# A minibinder against a bacterial HNH endonuclease

An arginine near the C-terminus of the target, a bacterial HNH endonuclease, projects from a helix otherwise lined with hydrophobic side chains and lysines. The starting design, a 92-residue minibinder, met this arginine with two hydrogen bonds and a salt bridge.

Target sequence: MIEHRGDIHHIFPRQYLKENGFSQSQYNQVANYVYVQQEINIKVGKRSPADYIGQIREQCQSGKLAFGGIDTLSDFEANLEANCIPGNIYEMTLKDYDEFLGVRRILMARKIKRYYQNL

Starting binder sequence: MKLKLSKKDIKKIKKFADEPYDPKKENDPERIKELKEIMKIKEVKKIIKKIQKKAEKDPPPGLTKEDGFFDNNSSNIFIIALAEIIEEEEKK

Predicted complex (target, then binder):
Amino acid sequence: MIEHRGDIHHIFPRQYLKENGFSQSQYNQVANYVYVQQEINIKVGKRSPADYIGQIREQCQSGKLAFGGIDTLSDFEANLEANCIPGNIYEMTLKDYDEFLGVRRILMARKIKRYYQNL
Amino acid sequence: MKLKLSKKDIKKIKKFADEPYDPKKENDPERIKELKEIMKIKEVKKIIKKIQKKAEKDPPPGLTKEDGFFDNNSSNIFIIALAEIIEEEEKK
């Protein structure tokens, strides 16, 4: 069991969505949360996922350790999958938020289904 | 792994899961009522308890006890999973 609990992060940052007209009930929901146990060594701020996650992906690929010592694209993609994050998250901007929420809920549901099937 | 669900209950579960996700409806009283009706079904409660017991040892990301797993926002994700389980059982 993983005993470490990272900080709760908004995948689409709160300020990014808030400044673009989204309400608290729209950005504060389980499908937009992730517990990140790796250190994020770039500014996230109010950047879109295409912006900040795209930068993380490029730096992981280049070995710059922007994301907790992850230094390959393969390990970066495995981290996304483990966290039920759509693999194309690094291409997503504001227009993709509603689709992102729906897709992430499906990925989480599949993980729950696997738990049931493995009982 | 035969699920003990009536045809009426299966219809409710599939109808709930087939509705397109709409963030604007997160607090819709009618959708909350539908969710609560499904969560009262005896077989659904039994399945949730089994999954929760498994999740205590190996919690899924974003679906931990500290996140209120299977209380408010997580329950609709569970119903989607249950609908998929039902459909796989129906394919025989």

Binder helices 3 and 4 lay against the target's helical surface from Arg105 to Tyr116, with loops reaching the edges. All structures and changes in binding described here were computed, and none was checked by measurement. Each step made replacements in the best design so far and was compared with it.

## 1. Asn73Gly/Ile77Ala

In binder helix 4, Asn73 rested on target Val30, and Ile77 on target Arg105, Met108 and Ala109. The shortened pair was disfavored by the calculation, and no reliable bound structure emerged. Lost packing or a helix loosened by glycine could have been responsible.

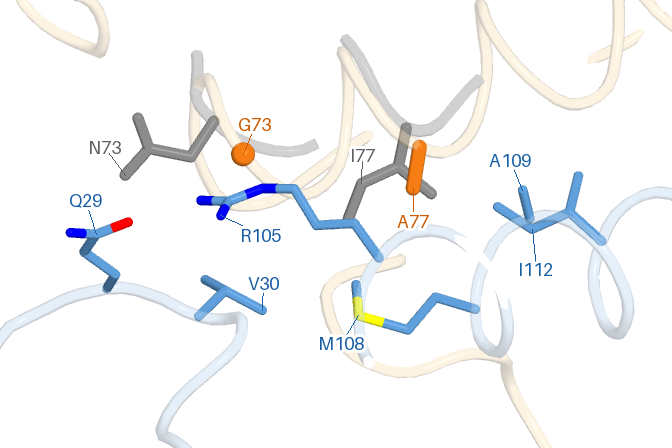
Asn73Gly/Ile77Ala near target Val30, Arg105 and Met108, with old side chains gray, new ones orange and target residues blue. In every panel, a dashed line is a polar contact in that particular model; only those that persist from model to model count as bonds in the text.

## 2. Asn76Trp/Phe78Ile

Also in helix 4, Asn76 hydrogen-bonded to target Arg105, while Phe78 grazed target Ile112. This variant underperformed in silico, and its position on the target was uncertain. Tryptophan may have been a poor substitute for a compact hydrogen-bond acceptor, though neither replacement was tested alone.

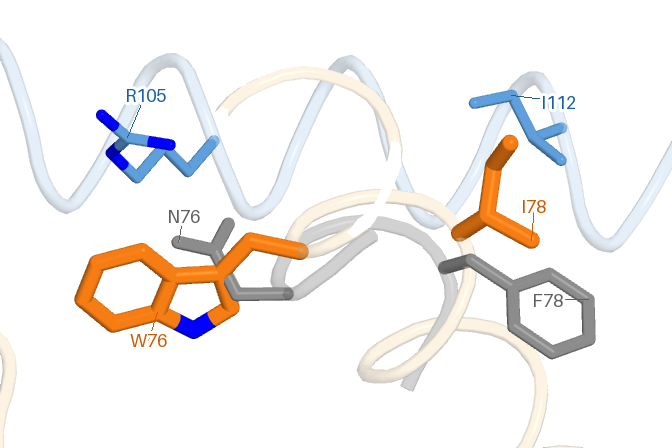
Asn76Trp/Phe78Ile with target Arg105 and Ile112.

## 3. Lys50Leu/Ala81Ile

Lys50 in binder helix 3 lay against target Leu119, and Ala81 in helix 4 against target Ala109 and Ile112. The predicted effect was strongly negative, with no dependable complex. An alanine facing another alanine suggests closely packed helices, which a branched isoleucine might have forced apart.

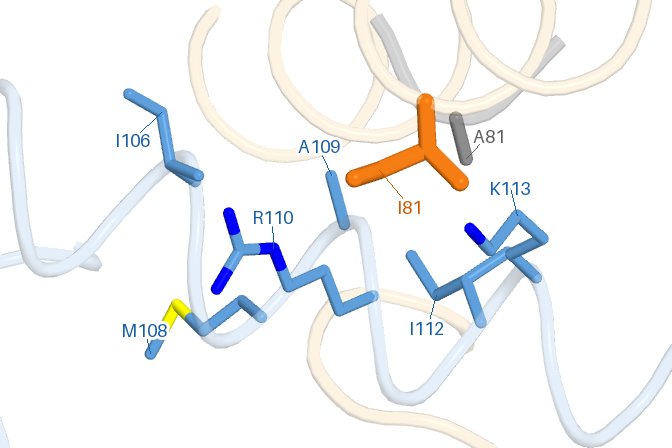
Ala81Ile laid onto the earlier design's pose, near target Ala109, Ile112 and Lys113.

## 4. Leu3Asn

Leu3, in the binder's N-terminal loop, only brushed target Tyr116. The calculation rated the replacement about even, and it was not kept. Asn3 had no lasting target contact, while binder Phe78 settled against target Ile112. The leucine apparently contributed little at this edge.

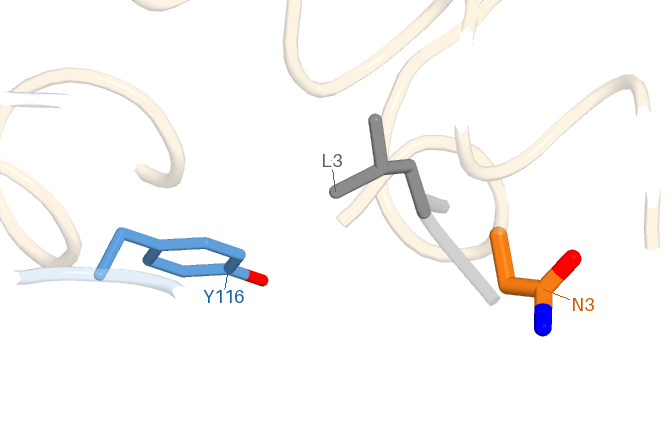
Leu3Asn beside target Tyr116.

## 5. Lys50Gly/Ile77Gly

Binder Lys50 touched target Leu119, and Ile77 covered target Arg105, Met108 and Ala109. With both side chains removed, the design was predicted to bind much more weakly and could not be placed with confidence. Besides giving up packing, the glycines may have destabilized both interface helices.

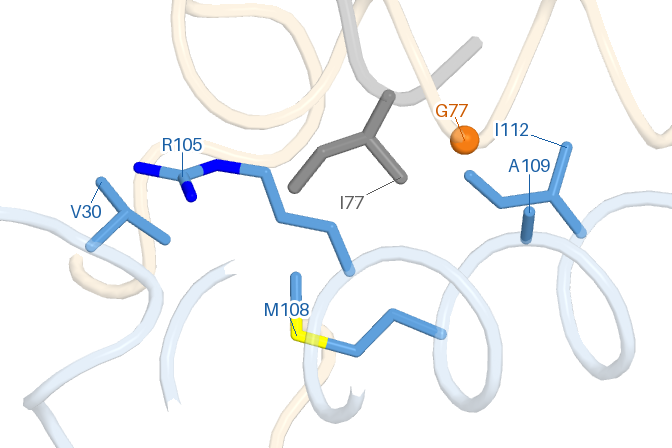
Ile77Gly opposite target Arg105, Met108 and Ala109.

## 6. Asp58Tyr/Ile77Phe

Asp58, in binder helix 3, made a backbone hydrogen bond with target Tyr115, while Ile77 occupied the patch around target Met108. The calculation strongly disfavored the two aromatics and gave no trustworthy binding mode. A rigid ring may not have fitted the isoleucine's space, but Tyr58 could also have been at fault.

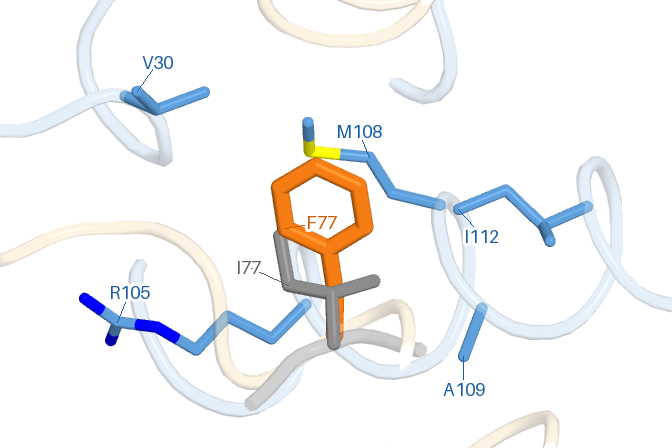
Ile77Phe among target Arg105, Met108 and Ile112.

## 7. Glu66Lys/Ile77His

Binder loop residue Glu66 made only glancing contact with target Arg5, whereas Ile77 sat firmly on target Arg105, Met108 and Ala109. The variant underperformed badly in silico, leaving its placement unresolved. Histidine would bring polar atoms into a greasy patch, and lysine a positive charge near an arginine; either could have hurt.

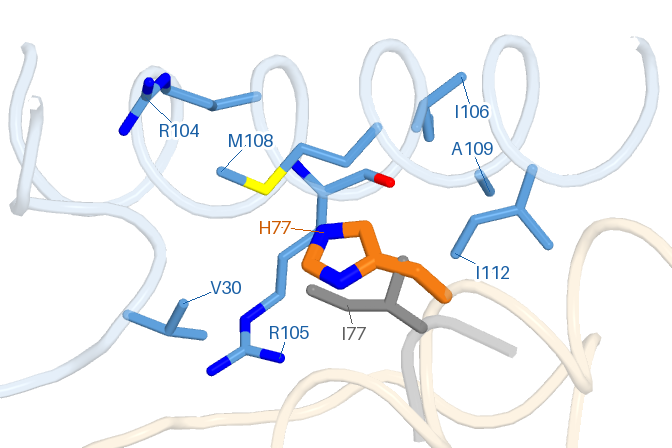
Ile77His laid onto the earlier design's pose, near target Arg105, Met108 and Ala109.

## 8. Tyr21Asn

From a binder loop, Tyr21 hydrogen-bonded to target Gln29 and Arg105 and leaned on Leu101 and Arg105. The predicted effect was negative. Asn21 merely skimmed target Gly102, and new packing elsewhere, including binder Ile77 and Phe78 on target Ile112, did not compensate. Asparagine probably lacked the reach and flat surface that let tyrosine serve both polar and nonpolar partners.

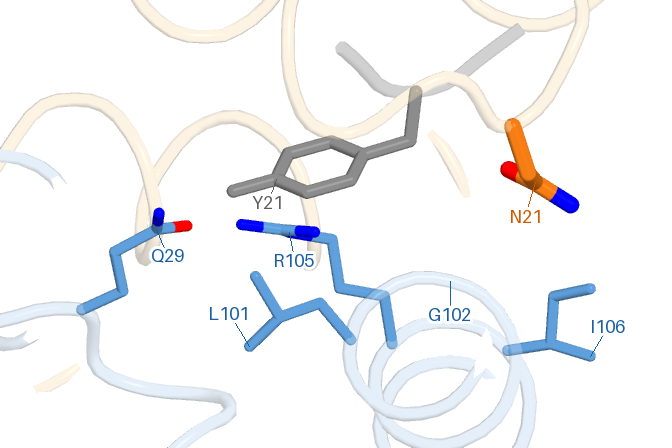
Tyr21Asn near target Gln29, Leu101, Gly102 and Arg105.

## 9. Leu3Tyr/Ile77Thr

Binder Leu3 lightly touched target Tyr116, and Ile77 lay across target Arg105, Met108 and Ala109. Weaker binding was predicted, without a convincing docked structure. Threonine is branched like isoleucine but smaller and polar. Every variant lacking Ile77 had now lost ground, suggesting a need for its shape and hydrophobicity, although each carried a second replacement.

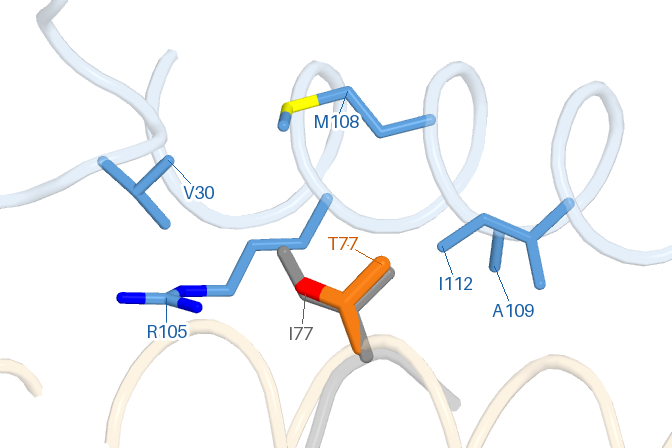
Ile77Thr facing target Arg105, Met108 and Ala109.

## 10. Ala81Val

The methyl group of binder Ala81 nestled against target Ala109 and Ile112. Valine was strongly disfavored by the calculation, which found no credible complex. Two extra methyl groups were apparently too much for this gap, so crowding here could also account for step 3.

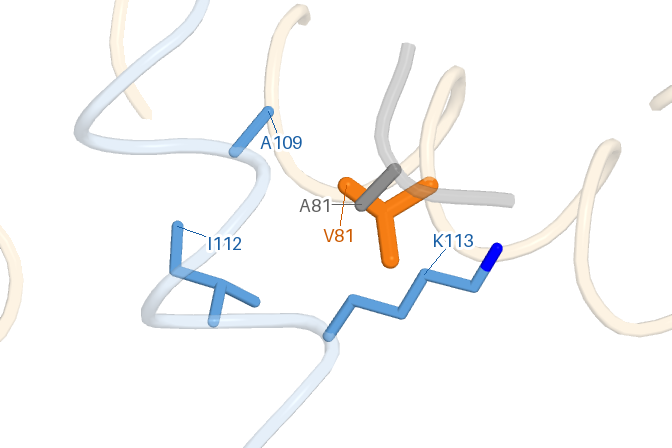
Ala81Val against target Ala109, Ile112 and Lys113.

## 11. Ile51Trp/Asp67Tyr

Ile51 in binder helix 3 fitted among target Ile112, Tyr115 and Tyr116, and loop residue Asp67 touched and hydrogen-bonded to target Tyr35. The predicted effect was large and negative, and the bound arrangement became uncertain. Tryptophan may have overfilled the hydrophobic cluster, or tyrosine may have broken the loop's polar anchor.

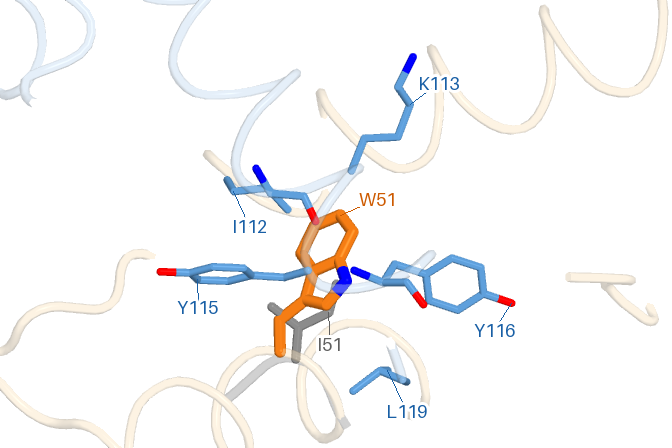
Ile51Trp laid onto the earlier design's pose, among target Ile112, Tyr115 and Tyr116.

## 12. Phe78Met/Ile80Thr

In binder helix 4, Phe78 barely reached target Ile112, and Ile80 rested on target Ala109. Predicted binding was essentially unchanged, so the starting design stayed. Met78 packed against Ile112, and Thr80 kept the Ala109 contact. Both positions seemed tolerant, though a gain at one might have masked a loss at the other.

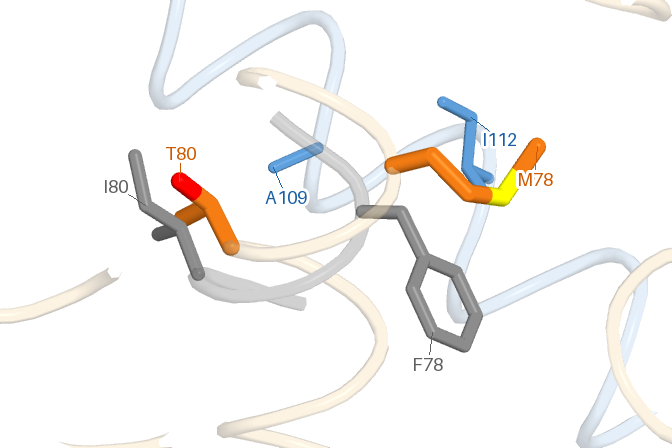
Phe78Met/Ile80Thr with target Ala109 and Ile112.

## 13. Ala81Arg

Binder Ala81 sat close against target Ala109 and Ile112. The arginine variant fell far behind in silico and had no well-defined position on the target. As with valine and isoleucine, excess bulk was the likely cause, perhaps compounded by a positive charge near target Lys113.

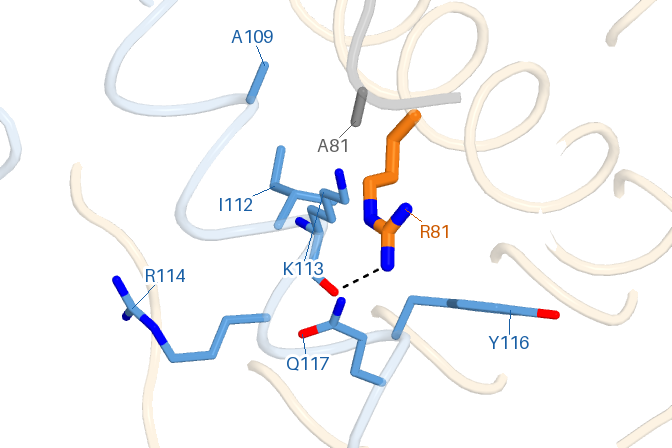
Ala81Arg near target Ala109, Ile112 and Lys113.

## 14. Pro59Lys/Glu84Tyr

Binder loop residue Pro59 grazed target Tyr115, and Glu84 in helix 4 formed a salt bridge with target Lys113. The pair was favored by the calculation and became the best design so far.

Tyr84 spread over target Ala109, Arg110 and Lys113, while Lys59 found no steady partner. Binder Asp58 exchanged its backbone hydrogen bond with Tyr115 for packing, Pro61 gained a backbone hydrogen bond with target Lys111, and Leu63 moved from target Ile112 to Lys111. A ring covering the nonpolar stems of basic side chains may have been worth more than an exposed salt bridge, but the loop rearrangement could also have helped.

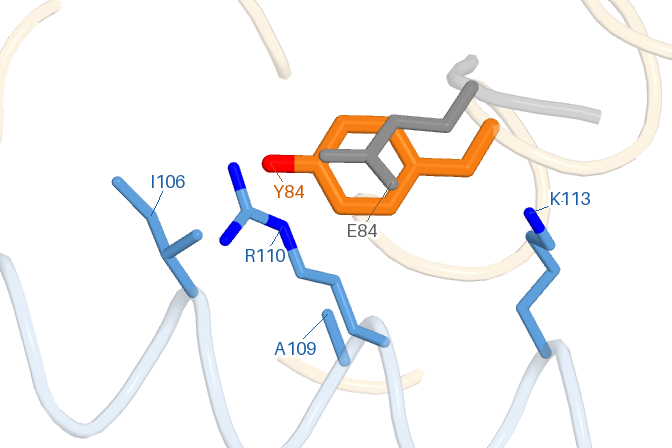
Glu84Tyr against target Ala109, Arg110 and Lys113.

## 15. Phe69Leu/Ile80Leu

At this point, binder loop residue Phe69 packed against target Met108 and Ile112, and Ile80 against only Ala109. The variant was predicted to bind more tightly, and both replacements were carried forward.

Leu80 reached target Arg105 and Ile106 as well as Ala109, whereas Leu69 barely met Met108. Binder Lys24 gained a salt bridge to target Asp98, and Leu3 and Pro61 gained packing on target Tyr116 and Ala82, respectively. Leucine branches farther from the backbone than isoleucine, which plausibly widened coverage at position 80, though its effect was not isolated.

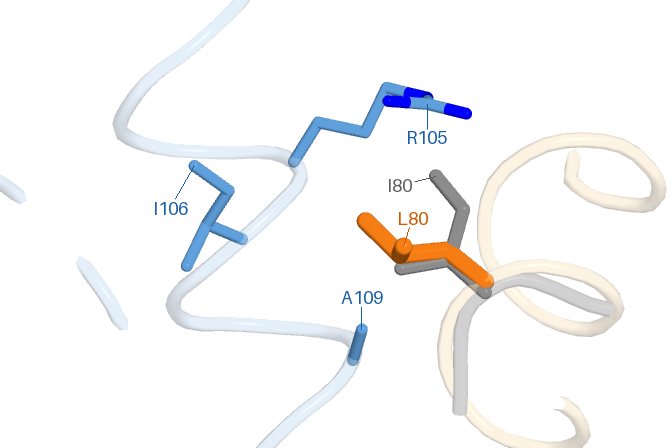
Ile80Leu facing target Arg105, Ile106 and Ala109.

## 16. Glu66Tyr/Ala81Gly

Binder Glu66 now lay against target Tyr35, and Ala81 remained on target Ala109 and Ile112. The predicted effect was neutral, and the pair was not retained. Tyr66 only brushed target Cys84, Lys111 and Tyr115, and Gly81 loosely met Ala109, Ile112 and Lys113. Binder Ile51 gained packing on Tyr115, but Asp67 and Glu88 lost hydrogen bonds to target Tyr35 and Gln117. Position 81 seemed to tolerate shrinking better than growing.

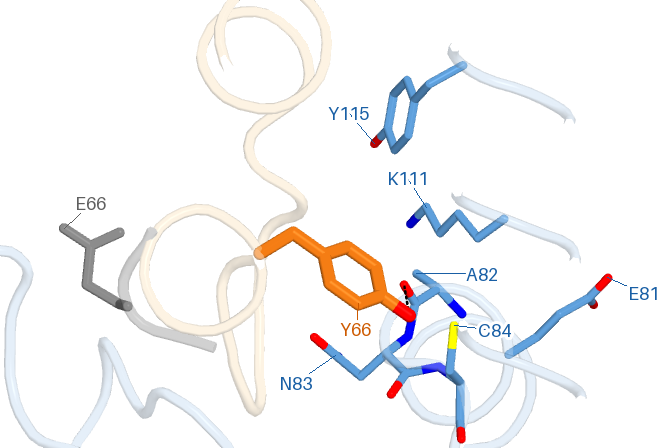
Glu66Tyr, with the old binder laid onto the new pose, near target Cys84, Lys111 and Tyr115.

## 17. Pro60Phe

Pro60, in the loop after binder helix 3, touched only target Tyr115. Phenylalanine outperformed it by a wide margin in silico and was adopted.

Phe60 packed against target Met108, Lys111, Ile112 and Tyr115. Binder Asp58 gained a salt bridge to Lys111, Lys59 met target Tyr35, and Ile51 met Tyr115. Binder Pro61 lost its contacts with target Ala82 and Lys111, and Lys54 left target Leu119. The ring probably filled a hydrophobic hollow that proline could not reach, possibly including space vacated by Phe69.

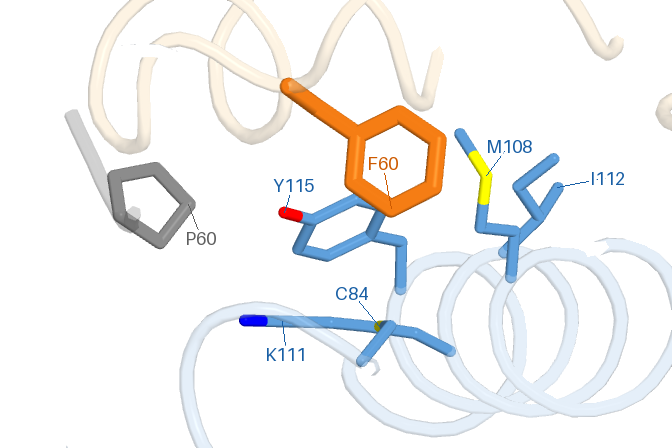
Pro60Phe, with the old binder laid onto the new pose, among target Met108, Lys111, Ile112 and Tyr115.

## 18. Pro61Asp/Glu66Asp

In the rearranged binder loop, Pro61 lay on target Tyr33, Tyr35 and Met108, while Glu66 had no consistent partner. The calculation disfavored the two aspartates, and they were dropped.

Asp61 touched target Val34 and Tyr35, and Asp66 remained free. Binder Ile51 gained target Ile112, but the Asp58 salt bridge was lost, along with packing by Lys54 and Lys59. Trading a rigid, nonpolar proline for a charge probably unsettled the loop, although Asp66 may have contributed.

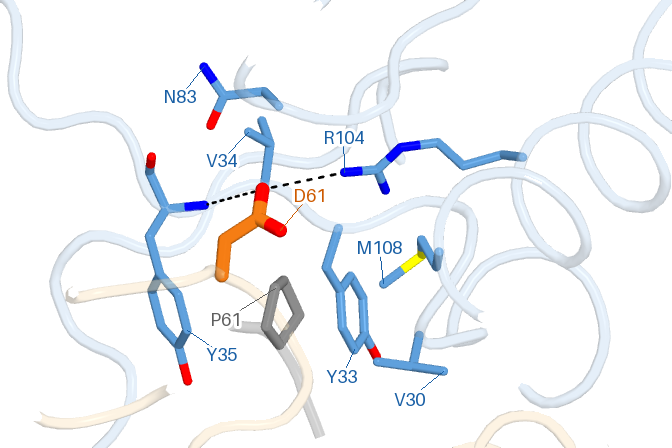
Pro61Asp near target Tyr33, Val34, Tyr35 and Met108.

## What the target wants from a binder

The best design overall came from step 17 and carried Pro59Lys/Pro60Phe/Phe69Leu/Ile80Leu/Glu84Tyr. It was predicted to bind much more tightly than the start, with a confidently modelled interface.

Final binder sequence: MKLKLSKKDIKKIKKFADEPYDPKKENDPERIKELKEIMKIKEVKKIIKKIQKKAEKDKFPGLTKEDGLFDNNSSNIFILALAYIIEEEEKK

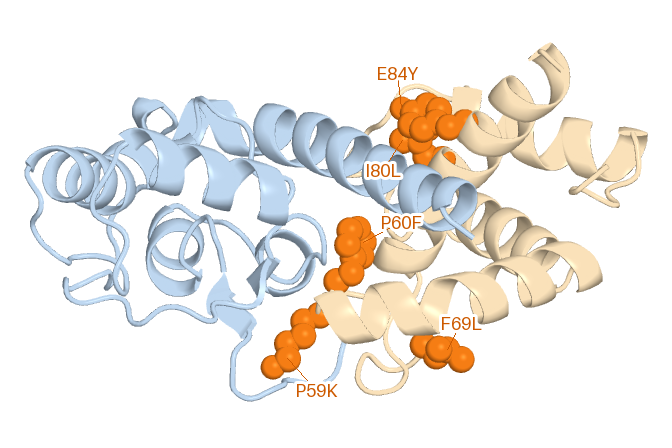
The final complex, with the target pale blue, the binder pale orange and side chains that differ from the start as orange spheres.

The predictions favored hydrophobic coverage matched to the available space. The clearest gain was an aromatic ring at binder position 60, against target Met108, Lys111, Ile112 and Tyr115. Leu80 and Tyr84 extended coverage around target Ala109, though each arrived with a second replacement. Binder position 81 needed to stay small, and position 21 preferred tyrosine to asparagine beside target Arg105.

Paired replacements supported, less directly, keeping isoleucine at binder positions 51 and 77, proline at 61, and the hydrogen bonds from Asn76 and Asp67 to target Arg105 and Tyr35. At the rim, binder Lys24, Asp58 and Glu88 complemented the charges of target Asp98, Lys111 and Lys113.

The calculations argued against anything larger than alanine at binder position 81, against small, polar or aromatic substitutes for Ile77, and against an acidic residue in place of Pro61.